The target is aegerolysin from Enterobacterales. Its site is a stretch of beta strands with loops alongside, where hydrophobic side chains lie among charged ones.

The target sequence is: MAYAQWAEIKIVVAEGQSVSIRNASHDSGKFYKLGNKDQELSPDRINAMVITSSSTADEATICACGRSDAAVGTEGSFVMYNGPEKIGRFYWDCPWGKKTNKKEYTSASNKYVVQVEGGNVDSGALGNITLTVVKIR

The starting design, a helical minibinder of 76 residues, is: QRLAFLNQIVQALGANFADLRLRREFERRARRALKEIARRSGGSDSQAELRAAIRIIQRLRRELEREEERERRRRQ

Modelled complex:
């Protein structure tokens, strides 16, 4: 029953660009290594991520959950960039208890479109989210 | 909804054309390709189908942009 509050945010980068992560932070909970909620990752490790649109390596997942030693969920955000260009910010809140979850994408550029799919916005785990990023100009 | 997203992409990429004839041709070919993908997939809504659709739209966009550039050069 450990880590009942979690989110796994997959970023899919369509052709012709790369996406890097900046300003990853959590107001509650922690980031973790995909497949192992006990292996905490620092925000610095998340901020080192680069997803490059190539024929084969065009996605990666940011994982966040509560802490096993406290009644806390996961809340945080990160910002997507392409080089110096800010694409947008993704925010989530998956609170502990029987409270509703939140997810929010805020665009910073009309040169990109981003689709947000998935995520349970009722109670329980926020679950799997996919952000599909497409450069249009 | 993925179809709405794909239509948004088609509209946004189409707006990049200065030549209205090429914009209309791009939108026509792109929408036809999306209908064919949906027909062949039997209504599948997978991430793989979304990526394939985006890839096809971008190839069509690049093809017609090259034609637009050739026409622009001929008019100089």
């Amino acid at each position: 029953m450990a880590y009942a509050q979690w989110a796994e945010i997959k970023i899919v980068v369509a052709e012709g660009q790369s996406v890097s992560i900046r300003n990853a932070s959590h107001d509650s909970g922690k980031f973790y290594k995909l497949g192992n909620k006990d292996q905490e990752l620092s925000p610095d490790r998340i901020n080192a991520m680069v997803i490059t649109s190539s024929s084969t390596a065009d996605e990666a997942t940011i994982c966040a959950c509560g802490r096993s030693d406290a009644a806390v969920g996961t809340e945080g955000s990160f910002v997507m960039y392409n080089g110096p260009e800010k694409i947008g910010r993704f925010y989530w809140d998956c609170p502990w208890g029987k409270k509703t979850n939140k997810k929010e994408y805020t665009s910073a550029s009309n040169k990109y479109v981003v689709q947000v799919e998935g995520g349970n916005v009722d109670s329980g785990a926020l679950g799997n989210i996919t952000l599909t990023v497409v450069k249009i100009r | 909804q993925r179809l709405a997203f794909l239509n948004q992409i088609v509209q946004a990429l189409g707006a990049n054309f200065a030549d209205l004839r090429l914009r209309r041709e791009f939108e026509r070919r792109a929408r036809r390709a999306l209908k064919e993908i949906a027909r062949r997939s039997g209504g599948s809504d997978s991430q793989a189908e979304l990526r394939a659709a985006i890839r096809i739209i971008q190839r069509l966009r690049r093809e017609l942009e090259r034609e637009e550039e050739r026409e622009r050069r001929r008019r100089q």

Every structure here is a prediction, and every binding outcome is inferred from those structures without measurement.

The binder docks through its first and third helices. Its Phe5 rests on target Val113, Val114, Gln115, Thr132 and Val134, while its Arg2, Arg51 and Arg62 reach acidic target residues. This design begins as the current lead, and each variant mutates the lead and is compared with it.

We begin with isoleucine 9 to valine, lysine 35 to alanine and arginine 72 to glutamine. Predicted affinity is essentially unchanged, and the lead stays. The smaller valine still reaches target Val134, and the other positions make no steady target contact.

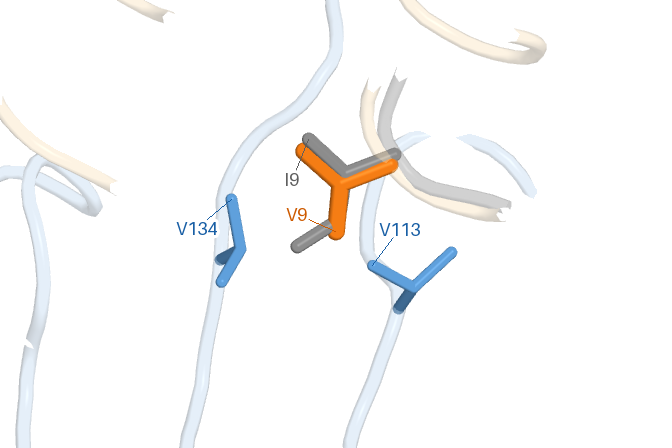
Isoleucine 9 to valine near Val113 and Val134, with the old side chain gray, the new one orange and target residues blue. Dashes in these pictures mark polar contacts in a single prediction; the text counts only contacts that most of the models share.

Next come arginine 2 to lysine, asparagine 16 to glutamate and arginine 51 to tryptophan. Computed binding goes down. Binder Lys2 loses the salt bridge to target Glu117, and Trp51 trades those to target Asp58 and Glu59 for hydrophobic contact. The pose shifts, and a new pairing of binder Glu16 with target Arg137 apparently cannot compensate.

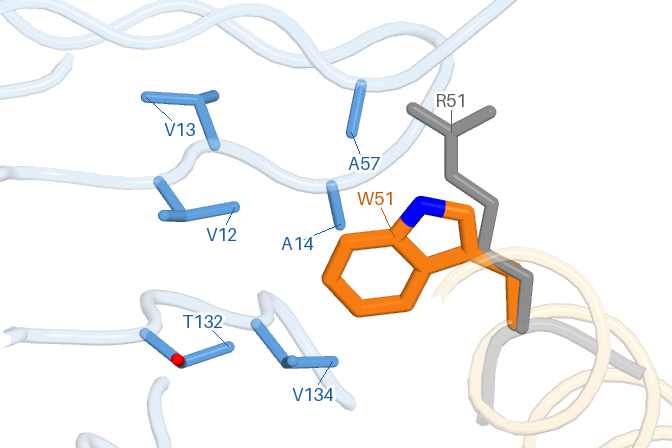
Arginine 51 to tryptophan near target Val12, Ala14 and Val134, with the old binder overlaid on the new pose.

With asparagine 16 to histidine, glutamine 47 to lysine and leucine 50 to phenylalanine, the modelled interface deteriorates sharply. Binder Lys47 gains a salt bridge to target Glu59, and Phe50 keeps contact with target Thr132. But hydrogen bonds vanish, from position 47 to Thr132 and from position 16 to target Arg137 and the Ile136 backbone, which may explain the drop.

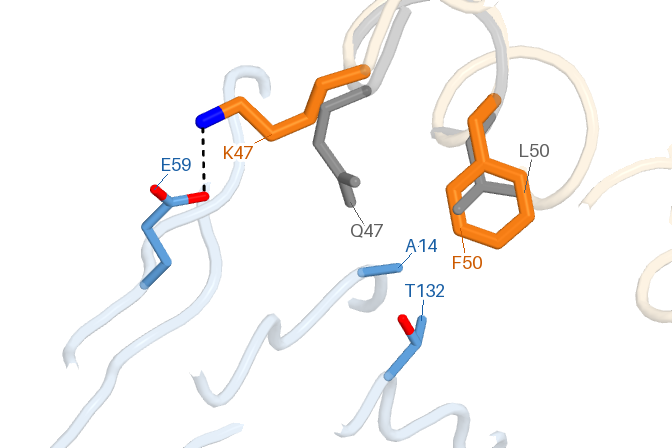
Glutamine 47 to lysine and leucine 50 to phenylalanine near target Glu59 and Thr132, with the old binder overlaid on the new pose.

Leucine 13 to lysine, leucine 50 to serine and arginine 62 to lysine make a variant much less likely to bind, by the model. Binder Lys62 preserves the salt bridge to target Glu15. However, the leucines' contacts with target Ile136 and Thr132 disappear, and a hydrogen bond from binder Lys13 to the target Lys135 backbone seems a poor substitute.

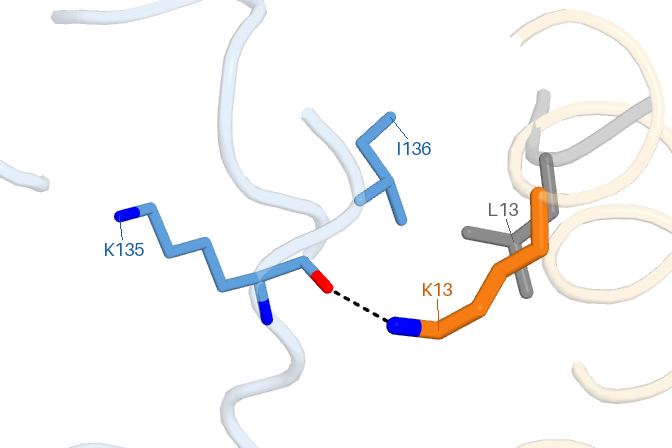
Leucine 13 to lysine beside target Lys135 and Ile136.

Now take alanine 12 to glutamate, arginine 51 to lysine and glutamine 58 to serine. Predicted affinity rises, and this becomes the current lead. Binder Glu12 still touches target Ile136 and adds a salt bridge to Arg137, a plausible source of the gain. Binder Lys51 retains arginine's partners, while Ser58 exchanges a hydrogen bond to the target Lys135 backbone for contact with target Glu15.

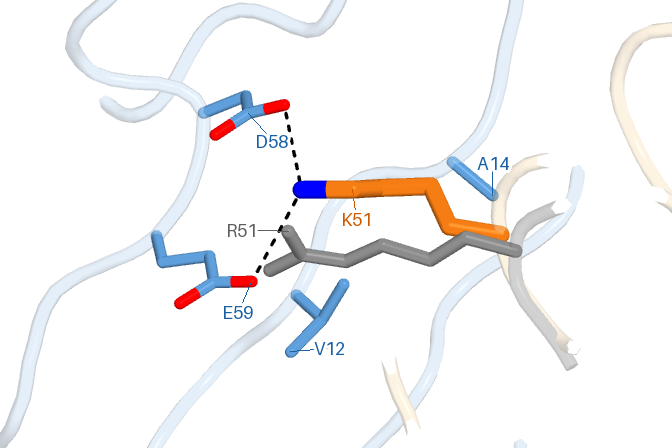
Arginine 51 to lysine near target Val12, Asp58 and Glu59.

The variant with glutamate 49 to glutamine, arginine 61 to tyrosine and arginine 72 to glutamine ranks higher and takes over as lead. None of these third-helix positions steadily touches the target before or after, so the contacts leave this gain unexplained.

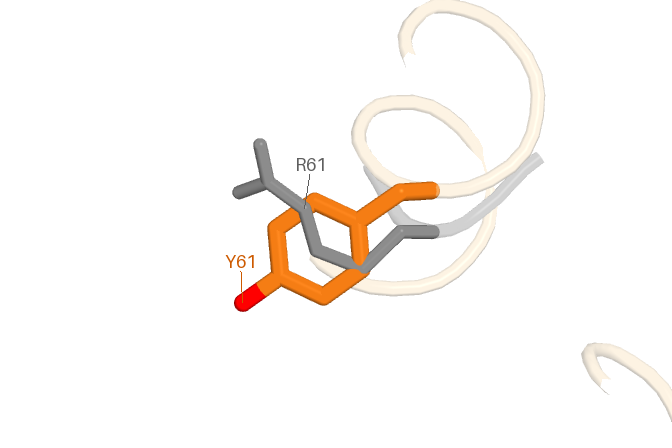
Arginine 61 to tyrosine, with no target residue close enough to draw.

After leucine 13 to isoleucine, glutamine 47 to glycine and lysine 51 to tyrosine, computed binding goes down steeply. Binder Ile13 still meets target Ile136, and Gln47 was by now only brushing the surface. The likelier cost is binder Tyr51, which abandons target Val12, Asp58 and Glu59 for Ser53, although glycine may also loosen the helix.

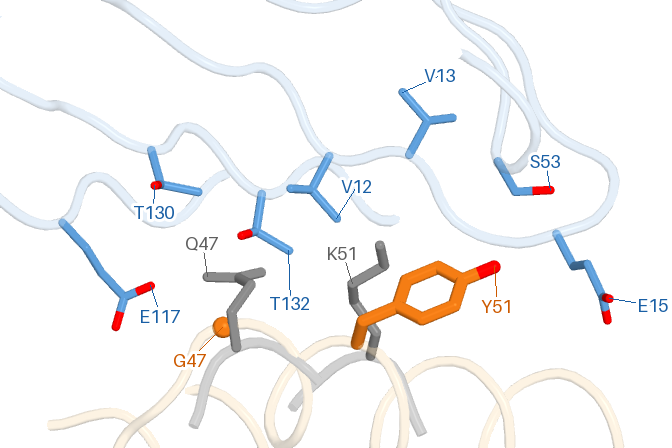
Lysine 51 to tyrosine and glutamine 47 to glycine near target Val12, Ser53 and Thr132.

Then we have arginine 2 to isoleucine, glutamate 12 to aspartate and arginine 62 to glutamine. The variant ranks far lower. These positions lose their salt bridges to target Glu117, Arg137 and Glu15, respectively. Aspartate keeps the charge but is shorter, so reach probably matters at binder position 12.

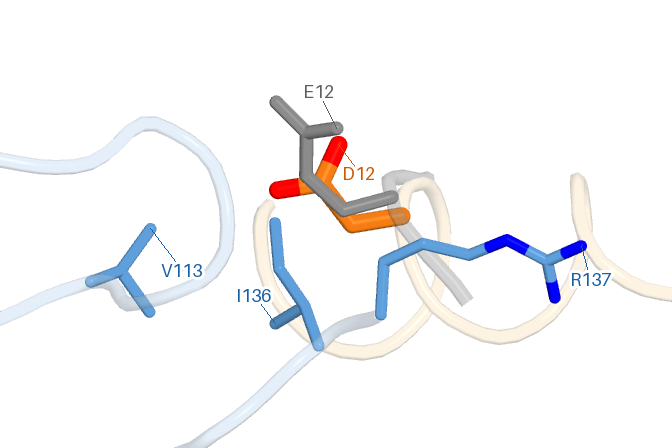
Glutamate 12 to aspartate near target Ile136 and Arg137.

With glutamine 1 to asparagine, alanine 15 to glutamate and aspartate 45 to isoleucine, the modelled interface improves, giving a new lead. Binder Glu15 forms a salt bridge to target Arg137, and binder Glu12 adds a backbone hydrogen bond there, so a firmer hold on that arginine may be responsible. Binder Asn1 keeps the backbone hydrogen bond with target Gln115 but drops the bond to Val116, and loop position 45 stays off the interface.

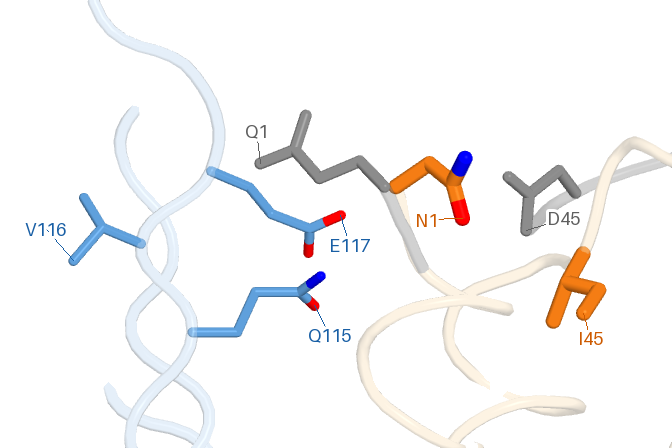
Glutamine 1 to asparagine and aspartate 45 to isoleucine, with target Gln115, Val116 and Glu117.

For leucine 13 to glutamine, leucine 50 to histidine and serine 58 to histidine, predicted affinity falls. Binder Gln13 stays against target Ile136, and the histidines hydrogen-bond to target Gln115 and the target Glu15 backbone. Yet the newly acquired bonds to target Arg137 disappear, suggesting that polar gains in one place can be outweighed elsewhere.

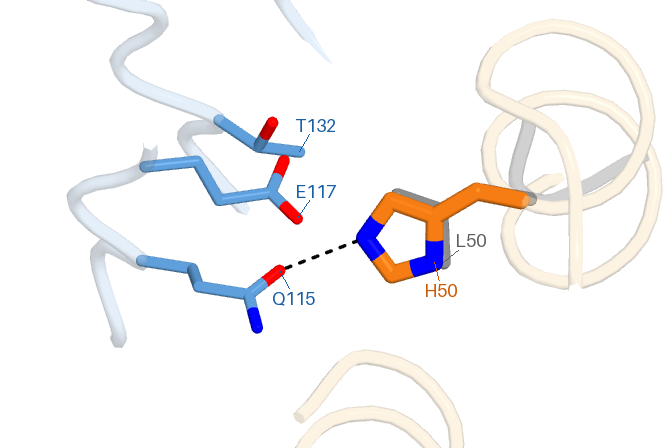
Leucine 50 to histidine near target Gln115, Glu117 and Thr132.

Glutamate 15 to tryptophan, lysine 51 to leucine and isoleucine 54 to glycine leave the design far less likely to bind, by the model. Binder Trp15 only grazes target Arg137, and Leu51 cannot pair with target Asp58 and Glu59. Glycine has no side chain to cover target Ala14 and Val134, so charge pairing and hydrophobic contact suffer together.

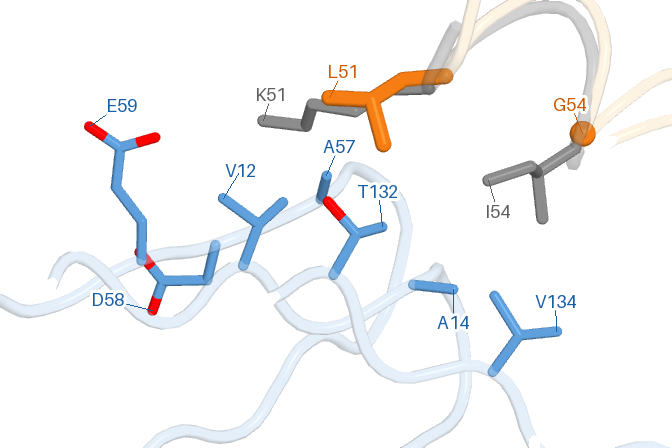
Lysine 51 to leucine and isoleucine 54 to glycine near target Ala14, Asp58, Glu59 and Val134.

Consider arginine 2 to glycine, glutamine 8 to lysine and arginine 62 to tyrosine. Computed binding goes down. The arginines' salt bridges to target Glu117 and Glu15 are gone. Binder Arg59 picks up that Glu15 and Lys8 settles against target Val113, perhaps softening the loss.

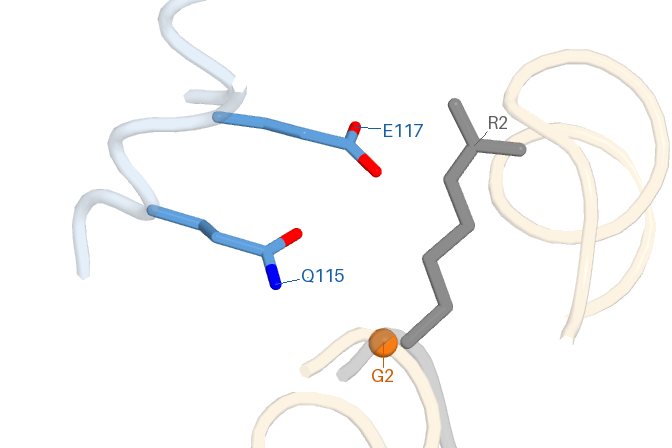
Arginine 2 to glycine near target Gln115 and Glu117.

The combination of leucine 13 to arginine, lysine 51 to arginine and alanine 52 to glutamate ranks lower. Position 51 keeps its partners, and 52 has none. Binder Arg13 still touches target Ile136 and bonds to the Lys135 backbone, but binder Glu12 loses its backbone hydrogen bond with target Arg137. A charge may suit position 13 poorly, though the contacts say little.

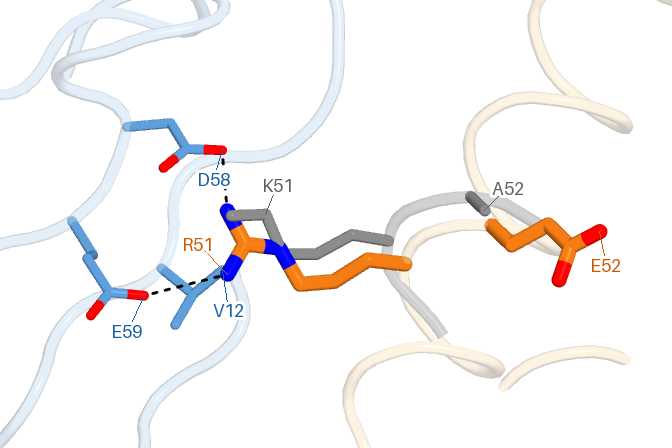
Lysine 51 to arginine and alanine 52 to glutamate near target Val12, Asp58 and Glu59.

When we change glutamate 12 to aspartate, glutamate 15 to lysine and arginine 62 to phenylalanine, the modelled interface deteriorates. Binder positions 12, 15 and 16 all lose their bonds to target Arg137. Binder Arg55 and Arg59 replace Arg62 at target Glu15, which points toward the Arg137 end as the main cost.

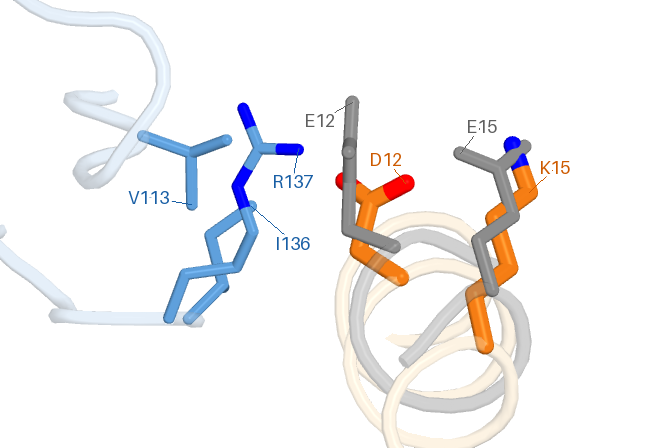
Glutamate 12 to aspartate and glutamate 15 to lysine near target Ile136 and Arg137.

Following glutamine 8 to leucine, phenylalanine 26 to histidine and arginine 29 to glutamate, predicted affinity falls sharply. Binder Gln8 had only skimmed target Val113, and the other positions, in the second helix, have no steady target contact. Still, the pose moves, and salt bridges from binder Glu15 to target Arg137 and from binder Arg62 to target Glu15 break. The mutations may disturb how the helices support one another.

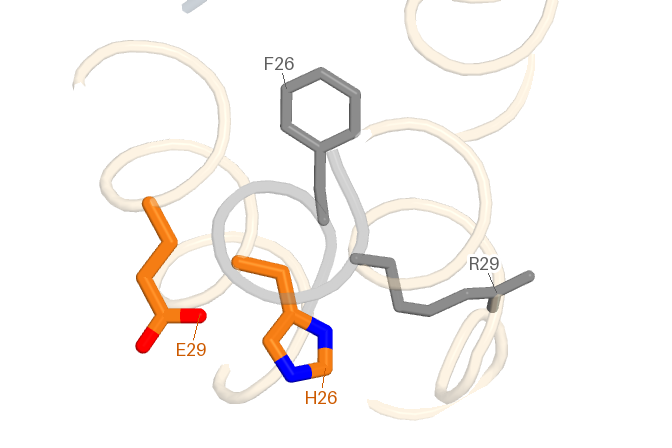
Arginine 29 to glutamate and phenylalanine 26 to histidine, with the old binder overlaid on the new pose and no target residue close enough to draw.

With arginine 2 to methionine, lysine 51 to methionine and isoleucine 54 to valine, the design is less likely to bind, by the model. Binder Met51 spreads over target Val12, Ala14, Ala57 and Thr132, but neither methionine can form the former salt bridges. The smaller Val54 keeps target Val134 and loses Ala14.

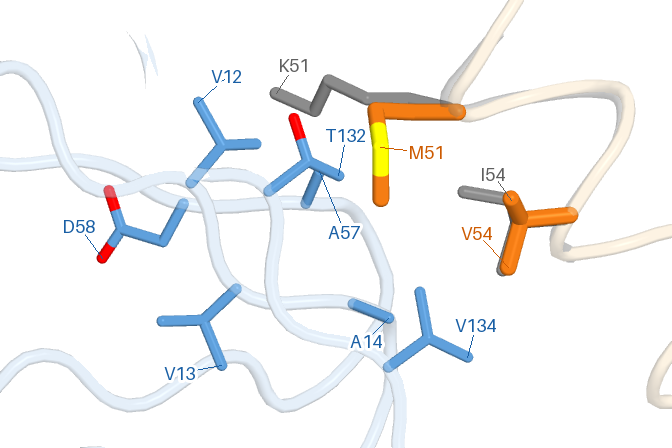
Lysine 51 to methionine and isoleucine 54 to valine near target Val12, Ala14 and Val134.

The best design overall is therefore the lead from the ninth variant, which also carries the fifth and sixth variants' mutations. It ranks far above the start, with a confidently predicted interface.

Its sequence is: NRLAFLNQIVQELGENFADLRLRREFERRARRALKEIARRSGGSISQAQLKAAIRIISRLYRELEREEEREQRRRQ

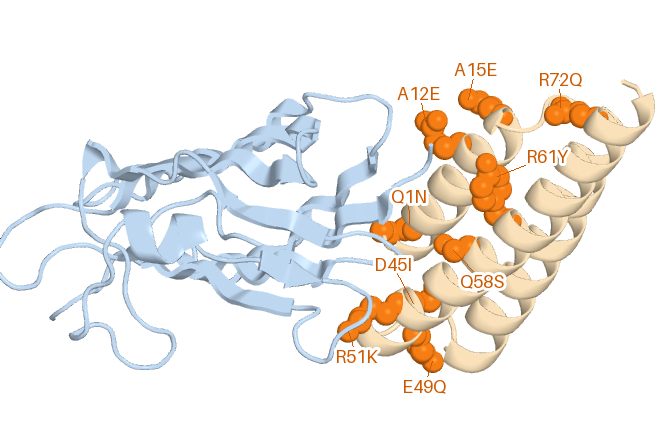
The final complex, with the target pale blue, the binder pale orange and side chains that differ from the start as orange spheres.

So what does this target want? Because mutations came in groups, individual roles remain inferences. The predictions favor a hydrophobic center, with binder Phe5, Ile9, Leu13 and Ile54 covering target Val113, Val134, Ile136 and Ala14. Around it they favor complementary charges: binder Arg2 for target Glu117, lysine or arginine at 51 for target Asp58 and Glu59, and binder Arg62 for target Glu15. At target Arg137, they favor glutamates at binder positions 12 and 15, with Asn16 hydrogen-bonding alongside.

They argue against trading those charges for hydrophobic bulk, shortening binder Glu12, placing a polar residue at 13 or shrinking Ile54, and against assuming that the second helix is free to change because it lies off the interface.